Biochemist: An exposed tryptophan in a loop is the most distinctive feature of this site. The target is a bacterial Activator of Hsp90 ATPase homologue 1/2-like C-terminal domain-containing protein, and the binder is a nanobody. The structures here are computed, and so are the effects: each comes from a prediction model's interface score, with no experiment behind it. Both chains are numbered sequentially from their first residue.

Target: MKESDRIKVSVMVEAPLDFVWTCWVTPKHITQWNHASPDWHTPGATNDLKEDGRFSYRMEAKDGSVGFDFEGTYTEIKEKERIAFTLDDGRGVRVLFIPKEDGVLVEETFDPEEENSKELQRSGWQAILNSFKTYVESKNK

Starting nanobody: QVQLVETGGGLVQPGGSLRLSCTASGFTEPIFLMTWYRQAPGKQRELVAVINSVFNRINYTDSVRGRFTISRDNTKNMVYLQMNSLKPEDTAVYYCNVSSSDSWGQGTQVTVSS

A model of the two together, with the target as the first chain:
């Protein structure tokens, strides 16, 4: 897929790179920030953080009535710099951790799926990044 | 301002069908999560069905799976709930909601009674 066809979202996280990375990859943190709205949560996560390793995040409505697993396989890991993976539907994702003077720019670039508009997909992935920013900054003391 | 209007409720016999509609207006951002909830007298509001466009998933609570179908029309910002094989236990006020909206409509009453 051409880079111009991929969707990009980003957030500036005002925290040290080591902590931003730790919050991104550690299951106990993932379960706190991985949601796009307050009606959903991630009650469990596993993360085998290595090339060809897999991650699996259990996502549920807070009342427990519906849920699904968000899963993928890592294709590249460069500690505190870059993560790439393939979702189980074949879509590629790249995550960059870019140091800045006031924090870390976290940038996700992903392949769109064809069922929803790019605008819908962008807004949803951005909402999760915003949840990540809020979580990390609230814990960074 | 975000406004949600639910229509299509009514009185039906067990085994009947209804189609609920939700019109969403006043949004400045794309809507990635569209949900139907219901609230029966004396019970908490419960999720019935959801379209989650972030993960391209449609989910149903177990009690309605196979009987209800959620769908959306992106060109009109409309969400539908097709309800088949209705049971007395489905009697409730049905609400739609979108993403993290604090706004709720008045809901639409569904009554399933012989």
């Amino acid at each position: 897929m051409k880079e111009s066809d991929r969707i990009k979202v980003s957030v500036m996280v005002e925290a040290p790179l080591d902590f931003v990375w730790t919050c991104w990859v550690t299951p106990k943190h993932i379960t706190q920030w991985n949601h796009a709205s307050p009606d959903w949560h991630t009650p469990g996560a596993t993360n085998d953080l290595k090339e060809d390793g897999r991650f699996s995040y259990r996502m549920e409505a807070k009342d427990g009535s519906v849920g699904f697993d968000f899963e993928g396989t890592y294709t590249e890991i460069k500690e505190k710099e870059r993560i790439a993976f393939t979702l189980d539907d074949g879509r590629g994702v790249r995550v960059l951790f870019i140091p800045k003077e006031d924090g870390v720019l976290v940038e996700e670039t992903f392949d769109p799926e064809e069922e929803n508009s790019k605008e819908l997909q962008r807004s949803g992935w951005q909402a999760i990044l915003n949840s990540f920013k809020t979580y990390v900054e609230s814990k960074n003391k | 301002q975000v406004q949600l209007v639910e229509t299509g409720g009514g009185l039906v016999q067990p085994g009947g069908s209804l189609r609920l509609s939700c019109t969403a207006s006043g949004f400045t951002e794309p809507i990635f999560l569209m949900t139907w909830y219901r609230q029966a007298p004396g019970k908490q509001r419960e999720l019935v069905a959801v379209i989650n466009s972030v993960f391209n998933r449609i989910n149903y609570t177990d009690s309605v799976r196979g009987r209800f179908t959620i769908s959306r029309d992106n060109t009109k910002n409309m969400v539908y709930l097709q309800m088949n094989s209705l049971k007395p236990e489905d009697t409730a006020v049905y609400y739609c909601n979108v993403s993290s909206s604090d706004s709720w409509g008045q809901g639409t009453q569904v009554t399933v009674s012989s």

That tryptophan is the target's Trp40. What surrounds it?

Structural biologist: In the starting model, the binder's Leu33 (CDR1) and Val50 (CDR2) lie against Trp40. Nearby, CDR1 Phe32 sits on a target helix, by Ser123, Gly124 and Ala127. CDR2 Phe55 fills a greasy patch made by Met59, Phe68 and Phe70 on strands and Ile128 on a helix. The rim is more polar, with Glu113, Glu115 and Asn116 in a loop. This starting design is the first baseline.

Biochemist: Take Ser53→Ile + Phe55→Arg, both in CDR2. Ser53 hydrogen-bonds to the target's Asn116 and touches Leu120, while Phe55 fills the greasy patch. What does the variant do?

Structural biologist: It is predicted to bind worse, so the baseline stays. The model gives no reliable placement for the new side chains, so their contacts can't be read. A likely reason is that Arg55 puts a charge where the target offers mostly nonpolar surface, though the two edits can't be separated.

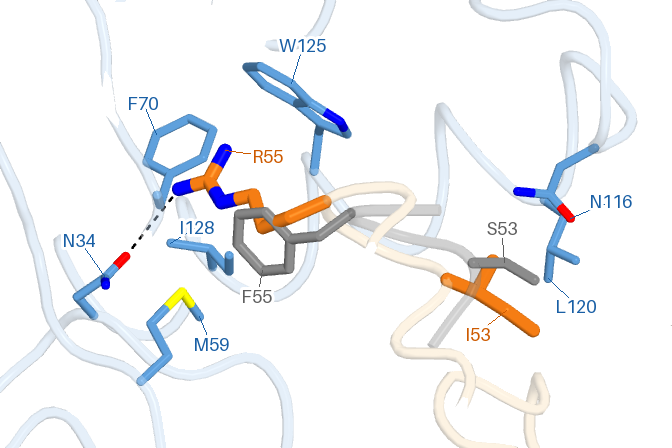
Ser53→Ile and Phe55→Arg near Met59, Leu120, Trp125 and Ile128 of the target, with the old side chains gray, the new ones orange and the target's residues blue. The close-ups each come from a single predicted structure, whose polar contacts are dashed; the text follows the consensus of the predictions, so the two can differ.

Biochemist: Now Ser100→Asn alone, in CDR3. Ser100 makes only slight contact with the target's loop residues Ser37 and Pro38.

Structural biologist: This edit is predicted to be deleterious, and the baseline is kept. The pose is too uncertain to show what Asn100 touches. The old contacts were so slight that they don't explain the loss.

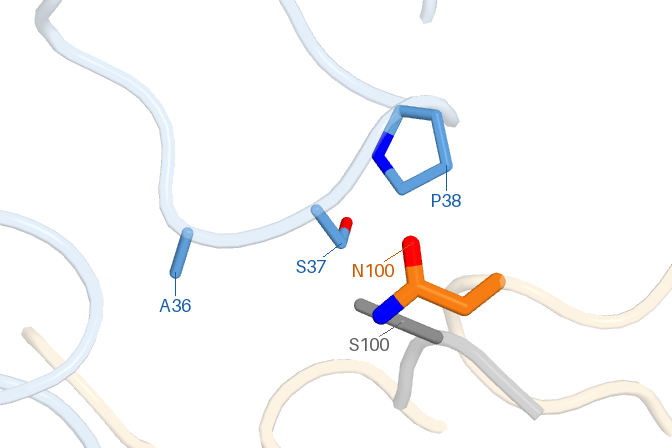
Ser100→Asn beside the target's Ala36, Ser37 and Pro38.

Biochemist: Next, Val50→Ala + Asn59→Asp in CDR2. Val50 rests on Trp40. Asn59 touches Val66, and its side chain hydrogen-bonds to the backbone of Gly67.

Structural biologist: The pair is predicted to be neutral, so the baseline doesn't change. Ala50 now meets Val66 instead of Trp40, while Asp59 keeps both of Asn59's contacts. Elsewhere, Ser53 and Asn56 lose their hydrogen bonds to Asn116, but Arg72 gains one, Asn52 reaches Trp40 and Phe55 reaches Trp125. Perhaps these gains and losses roughly cancel.

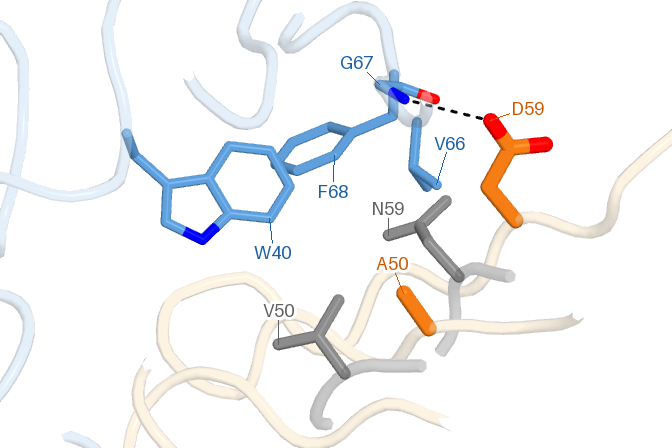
Val50→Ala and Asn59→Asp near the target's Trp40, Val66, Gly67 and Phe68.

Biochemist: Consider Ser53→Phe + Ser100→Arg. Ser53 has its hydrogen bond to Asn116 and its contact with Leu120; Ser100 only grazes Ser37 and Pro38.

Structural biologist: The variant is predicted to bind more weakly, and neither edit is carried forward. No trustworthy new contacts emerge. Phe53 can't replace the serine's side-chain polarity beside Asn116, which may contribute, but Arg100 could matter as well.

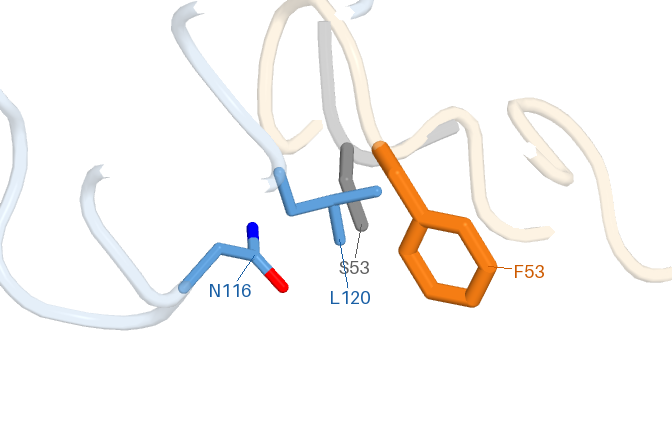
Ser53→Phe beside the target's Asn116 and Leu120.

Biochemist: Here three neighbors in CDR2 change: Phe55→Asp + Asn56→Ser + Arg57→Thr. Phe55 sits in the greasy patch, Asn56 touches Glu113 and Glu115 and hydrogen-bonds to Asn116, and Arg57 lies on Phe68.

Structural biologist: Together they are predicted to be deleterious, so the baseline holds. The new arrangement isn't modelled with confidence. Asp55 would bring a negative charge to a nonpolar patch, a plausible cause, but the shares of the three edits stay unknown.

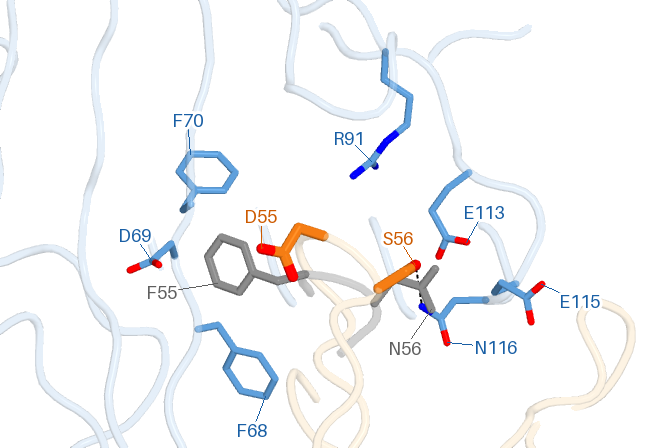
Phe55→Asp and Asn56→Ser near the target's Phe68, Phe70, Glu113, Glu115 and Asn116.

Biochemist: Another CDR2 triple: Val50→Glu + Asn52→Asp + Ser53→Asn. Val50 touches Trp40, Asn52 has a marginal contact with Phe68, and Ser53 engages Asn116 and Leu120.

Structural biologist: This variant is predicted to bind much worse, and the baseline remains. Its contacts can't be trusted. Two added negative charges, on a target face that already has Glu113 and Glu115, are a reasonable suspect, though the triple doesn't isolate them.

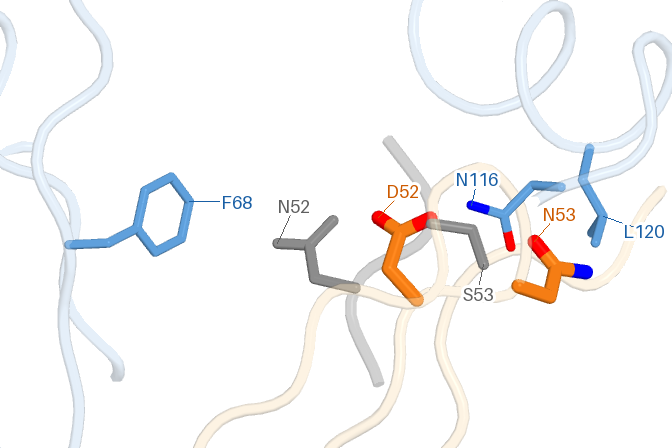
Asn52→Asp and Ser53→Asn near the target's Phe68, Asn116 and Leu120, with the variant laid onto the baseline's pose.

Biochemist: Now Ser53→Arg + Ser100→Asn + Ser101→Asn. Ser53 holds Asn116 and Leu120, Ser100 brushes Ser37 and Pro38, and Ser101 has no steady target contact.

Structural biologist: The triple is predicted to bind better, and all three edits enter the new baseline. Arg53 still touches Leu120, with its backbone now bonded to Asn116. Asn100 touches Pro38, and its backbone hydrogen-bonds to Asp39. Asn101 still has no steady contact. Arg72, an unchanged framework residue, gains a salt bridge with Glu115. The extra contacts fit the gain, but they don't divide the credit.

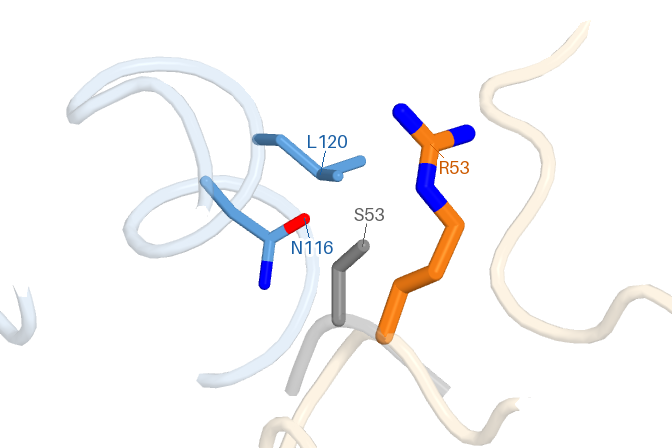
Ser53→Arg beside the target's Asn116 and Leu120.

Biochemist: With that baseline, take Arg53→Leu alone. Arg53 touches Leu120, and its backbone bonds to Asn116.

Structural biologist: The edit is predicted to be strongly deleterious, so Arg53 stays. Leu53 has no dependable pose. Leucine could still touch Leu120, but it lacks arginine's positive charge, which may suit the acidic surroundings. That is an inference, since no direct salt bridge from Arg53 is seen.

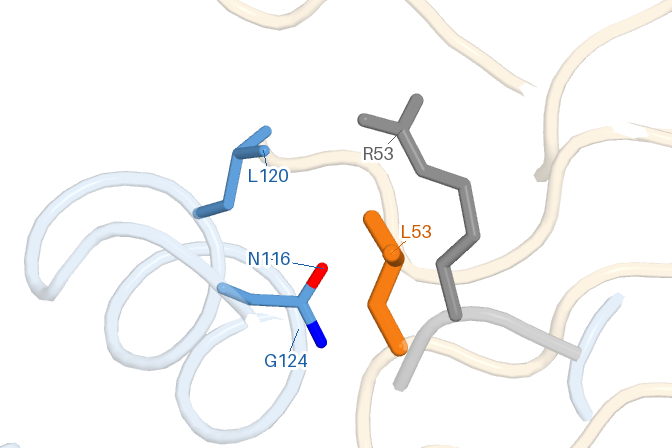
Arg53→Leu near the target's Asn116, Leu120 and Gly124.

Biochemist: Asn56→Arg, also alone. In the current baseline Asn56 hydrogen-bonds to Glu113 and touches Glu115.

Structural biologist: It is predicted to bind far more weakly, and Asn56 is retained. Charge alone would suggest the opposite, since arginine should attract glutamates. The larger side chain may not fit, but without a confident pose the contacts leave this unexplained.

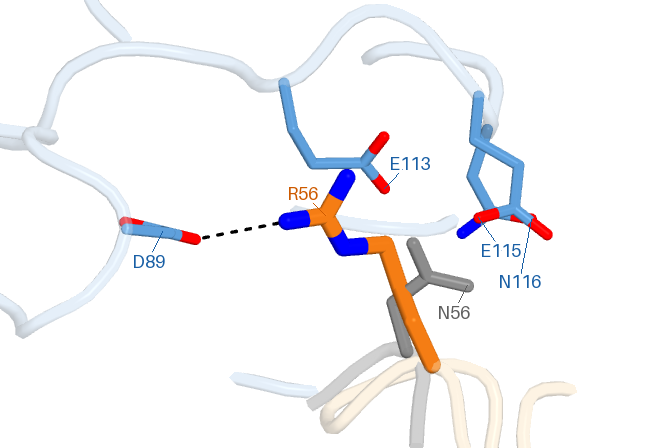
Asn56→Arg near the target's Asp89, Glu113, Glu115 and Asn116.

Biochemist: One position along is Arg57→Asn. Arg57 lies on Phe68, and its side chain hydrogen-bonds to the backbone of Asp69.

Structural biologist: The variant is predicted to bind worse, so the baseline keeps Arg57. This time the pose is readable: Asn57 still touches Phe68 but loses the bond to Asp69, and the salt bridge between Arg72 and Glu115 disappears too. The shorter, uncharged side chain probably can't do all that arginine does.

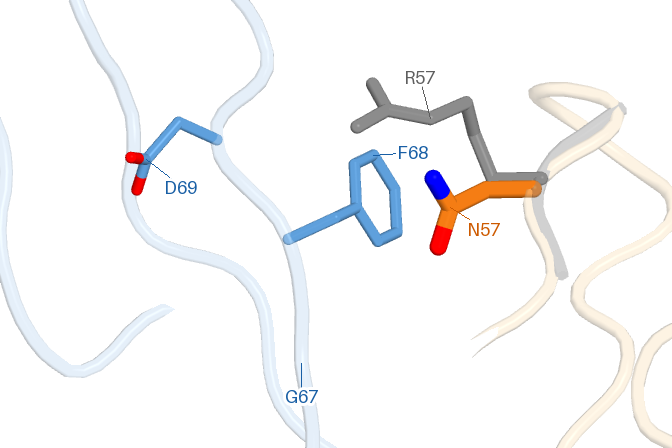
Arg57→Asn beside the target's Gly67, Phe68 and Asp69.

Biochemist: Phe32→Tyr + Arg57→Phe joins CDR1 and CDR2. Phe32 sits among Ala36, Leu120, Ser123, Gly124 and Ala127; Arg57 has the contacts just described.

Structural biologist: The prediction is much weaker binding, and the baseline is unchanged. The model doesn't settle where either aromatic ring goes. Phe57 gives up arginine's polar, charged end, and Tyr32 adds a hydroxyl in a tight, largely nonpolar spot. Either could hurt.

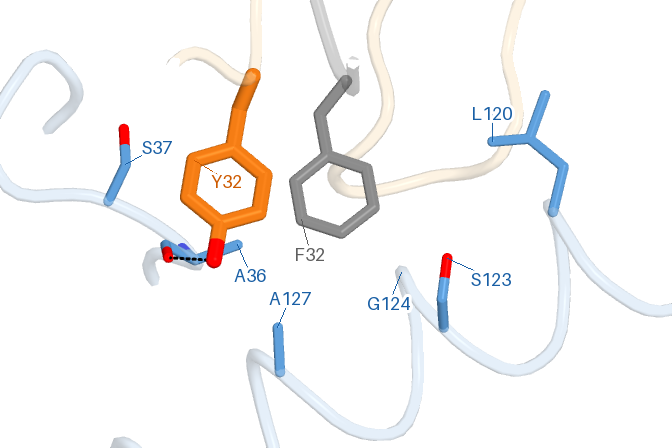
Phe32→Tyr near the target's Ala36, Leu120, Ser123, Gly124 and Ala127.

Biochemist: Phe55→Tyr adds a hydroxyl at another aromatic position. Phe55 touches Met59, Phe68, Phe70 and Ile128.

Structural biologist: Here the edit is predicted to be neutral, so the baseline keeps Phe55. Tyr55 touches the same four residues. Keeping the aromatic ring probably preserves most of what this patch needs.

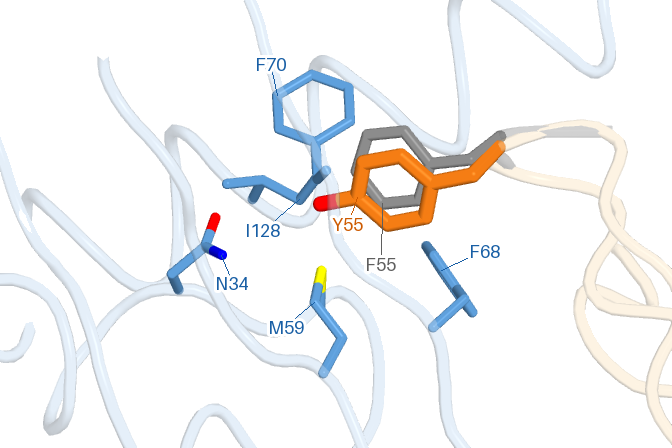
Phe55→Tyr near the target's Met59, Phe68, Phe70 and Ile128.

Biochemist: Now Leu33→Ile + Arg53→Gln + Asn101→Asp. Leu33 rests on Trp40, Arg53 engages Asn116 and Leu120, and Asn101 has no steady contact.

Structural biologist: The triple is predicted to be highly deleterious, and none of it is adopted. The new contacts are unresolved. Gln53 is polar but uncharged, so losing arginine's charge could be part of the problem; the other two edits may contribute.

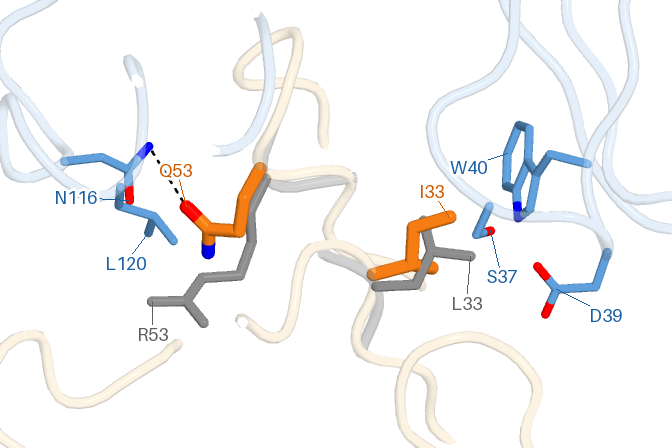
Leu33→Ile and Arg53→Gln near the target's Asp39, Trp40, Asn116 and Leu120.

Biochemist: Phe32→Asn + Asn59→His changes one residue in each of CDR1 and CDR2. Phe32 occupies its helix-side pocket; Asn59 touches Val66 and bonds to the backbone of Gly67.

Structural biologist: Predicted binding falls sharply, leaving the baseline as it was. No pose is firm enough to interpret. Asn32 would swap a nonpolar ring for a small polar group, a likely cost in that pocket, but His59 isn't cleared of blame.

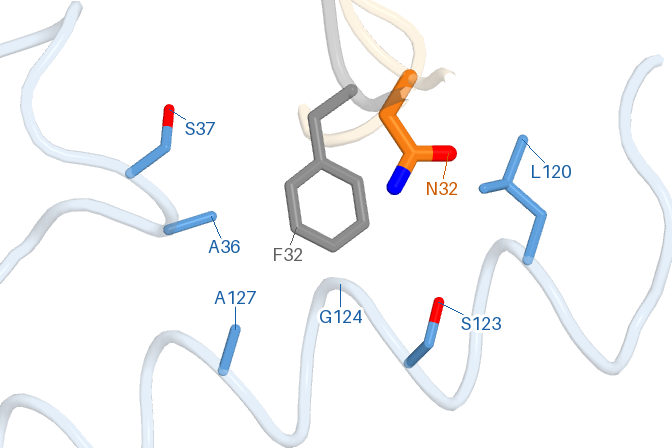
Phe32→Asn near the target's Ala36, Leu120, Ser123, Gly124 and Ala127, with the variant laid onto the baseline's pose.

Biochemist: Arg53→Asn + Ser99→Gly is next. Arg53 has its usual contacts, and Ser99 in CDR3 comes only slightly near Ser37 and Asp39.

Structural biologist: That pair is predicted to bind far worse, so both original residues stay. Its interface can't be modelled confidently. Asn53 is shorter than arginine and uncharged, which may matter, while Gly99 could loosen the loop. The pair doesn't say which dominates.

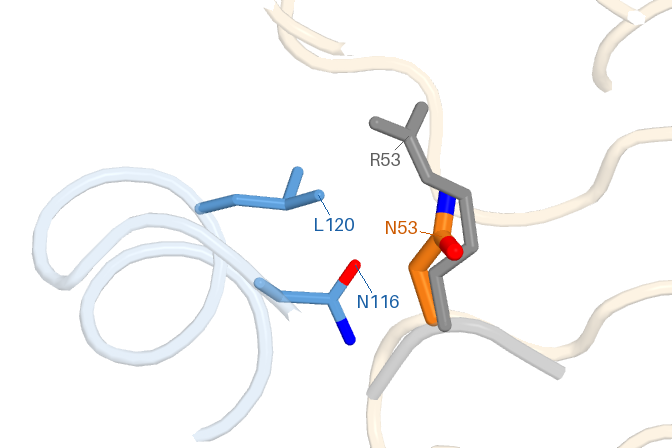
Arg53→Asn beside the target's Asn116 and Leu120.

Biochemist: Phe32→Trp stands alone and keeps an aromatic side chain. Phe32 touches Ala36, Leu120, Ser123, Gly124 and Ala127.

Structural biologist: Even so, it is predicted to bind much more weakly, and Phe32 remains in the baseline. Trp32's position is unclear. Tryptophan is bulkier than phenylalanine, so the likely reason is lack of room among those small helix residues.

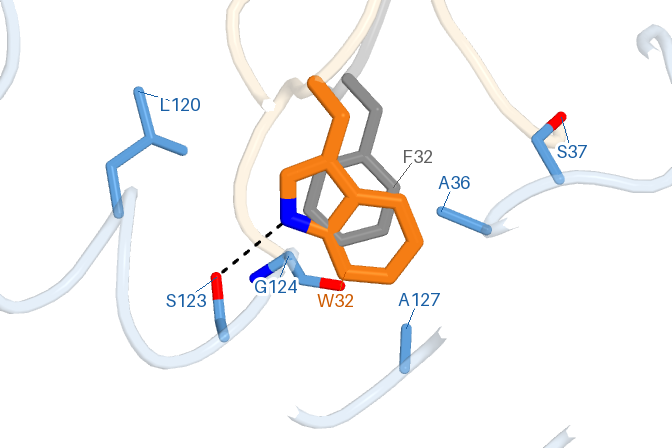
Phe32→Trp near the target's Ala36, Leu120, Ser123, Gly124 and Ala127.

Biochemist: Leu33→Ser + Asn100→Asp touches CDR1 and CDR3. Leu33 rests on Trp40. Asn100 touches Pro38, and its backbone bonds to Asp39.

Structural biologist: The pair is predicted to be strongly beneficial, and both edits join the baseline. Ser33 still touches Trp40 and adds a hydrogen bond to it. Asp100 keeps Pro38 but sits near the like-charged Asp39, which looks unfavorable. Phe55 also reaches Trp125, and framework Asn74 bonds to Asn116. The new polar contact at Trp40 may help, but neither edit is tested alone.

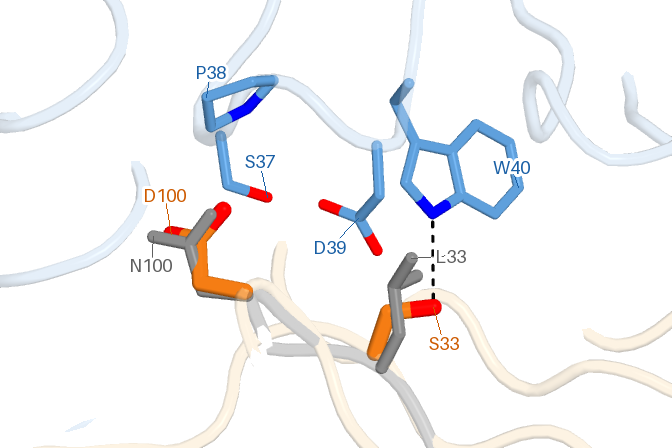
Leu33→Ser and Asn100→Asp near the target's Ser37, Pro38, Asp39 and Trp40.

Biochemist: Then Asn59→Ser alone. Asn59 touches Val66, and its side chain bonds to the backbone of Gly67.

Structural biologist: The variant is predicted to bind more tightly, so Ser59 is carried forward. It keeps the contact with Val66 and the bond to Gly67's backbone, and now touches Gly67 as well. A smaller polar side chain probably fits closer here.

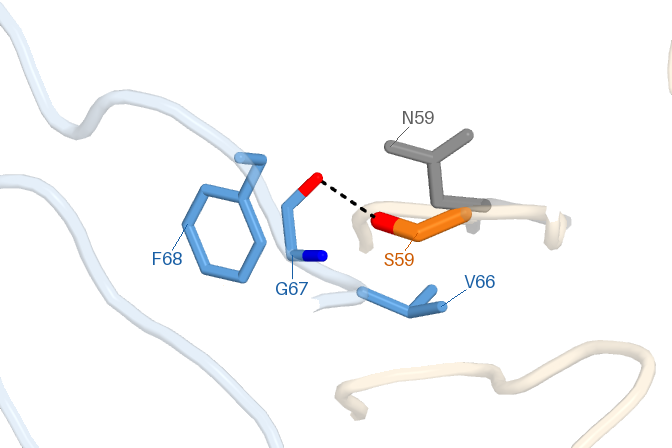
Asn59→Ser beside the target's Val66, Gly67 and Phe68.

Biochemist: So which design is the overall best?

Structural biologist: The last baseline, which carries Leu33→Ser, Ser53→Arg, Asn59→Ser, Ser100→Asp and Ser101→Asn relative to the start. It is predicted to bind far better than the starting design, and its modelled interface is confident. Whether it binds in reality is unknown.

Final nanobody: QVQLVETGGGLVQPGGSLRLSCTASGFTEPIFSMTWYRQAPGKQRELVAVINRVFNRISYTDSVRGRFTISRDNTKNMVYLQMNSLKPEDTAVYYCNVSDNDSWGQGTQVTVSS

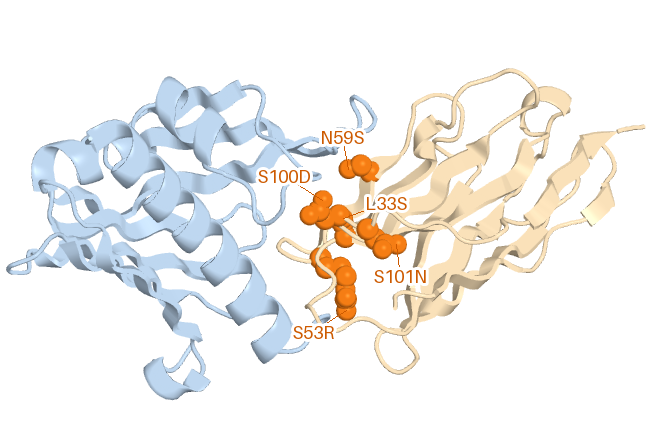
The whole final complex, with the target pale blue, the nanobody pale orange and the side chains that differ from the start as orange spheres.

Biochemist: What does this target want from a binder, then?

Structural biologist: The predictions favor a nonpolar core with a polar, partly positive rim. At position 32, keep phenylalanine: tryptophan alone is predicted to be much worse, and tyrosine and asparagine appear only in variants that lose. At 55, keep an aromatic ring. Phenylalanine and tyrosine come out about equal, while arginine and aspartate occur only in losing combinations.

Biochemist: And the rim?

Structural biologist: Arginine is favored at 53. Leucine alone costs a lot there, and asparagine and glutamine fare badly in combinations. Arginine also suits 57, where it lies on Phe68 and bonds to Asp69's backbone. Position 56 favors asparagine by the glutamates, and arginine there is a clear warning that matching charges isn't enough. At 59, a small side chain that can bond to Gly67's backbone works best, with serine ahead of asparagine.

Biochemist: That leaves Trp40 and CDR3.

Structural biologist: Serine at 33 looks promising against Trp40, but it arrives together with Asp100, so its own share is unproven. CDR3 is the least settled part: Asn100 is predicted to hurt alone in the starting design, yet sits within a better triple. Asp100 belongs to the best design despite its closeness to Asp39, so it deserves a separate test. What to avoid is clearer: extra bulk at 32, loss of the positive charge at 53 or 57, and, with less certainty, charge in the greasy patch around 55.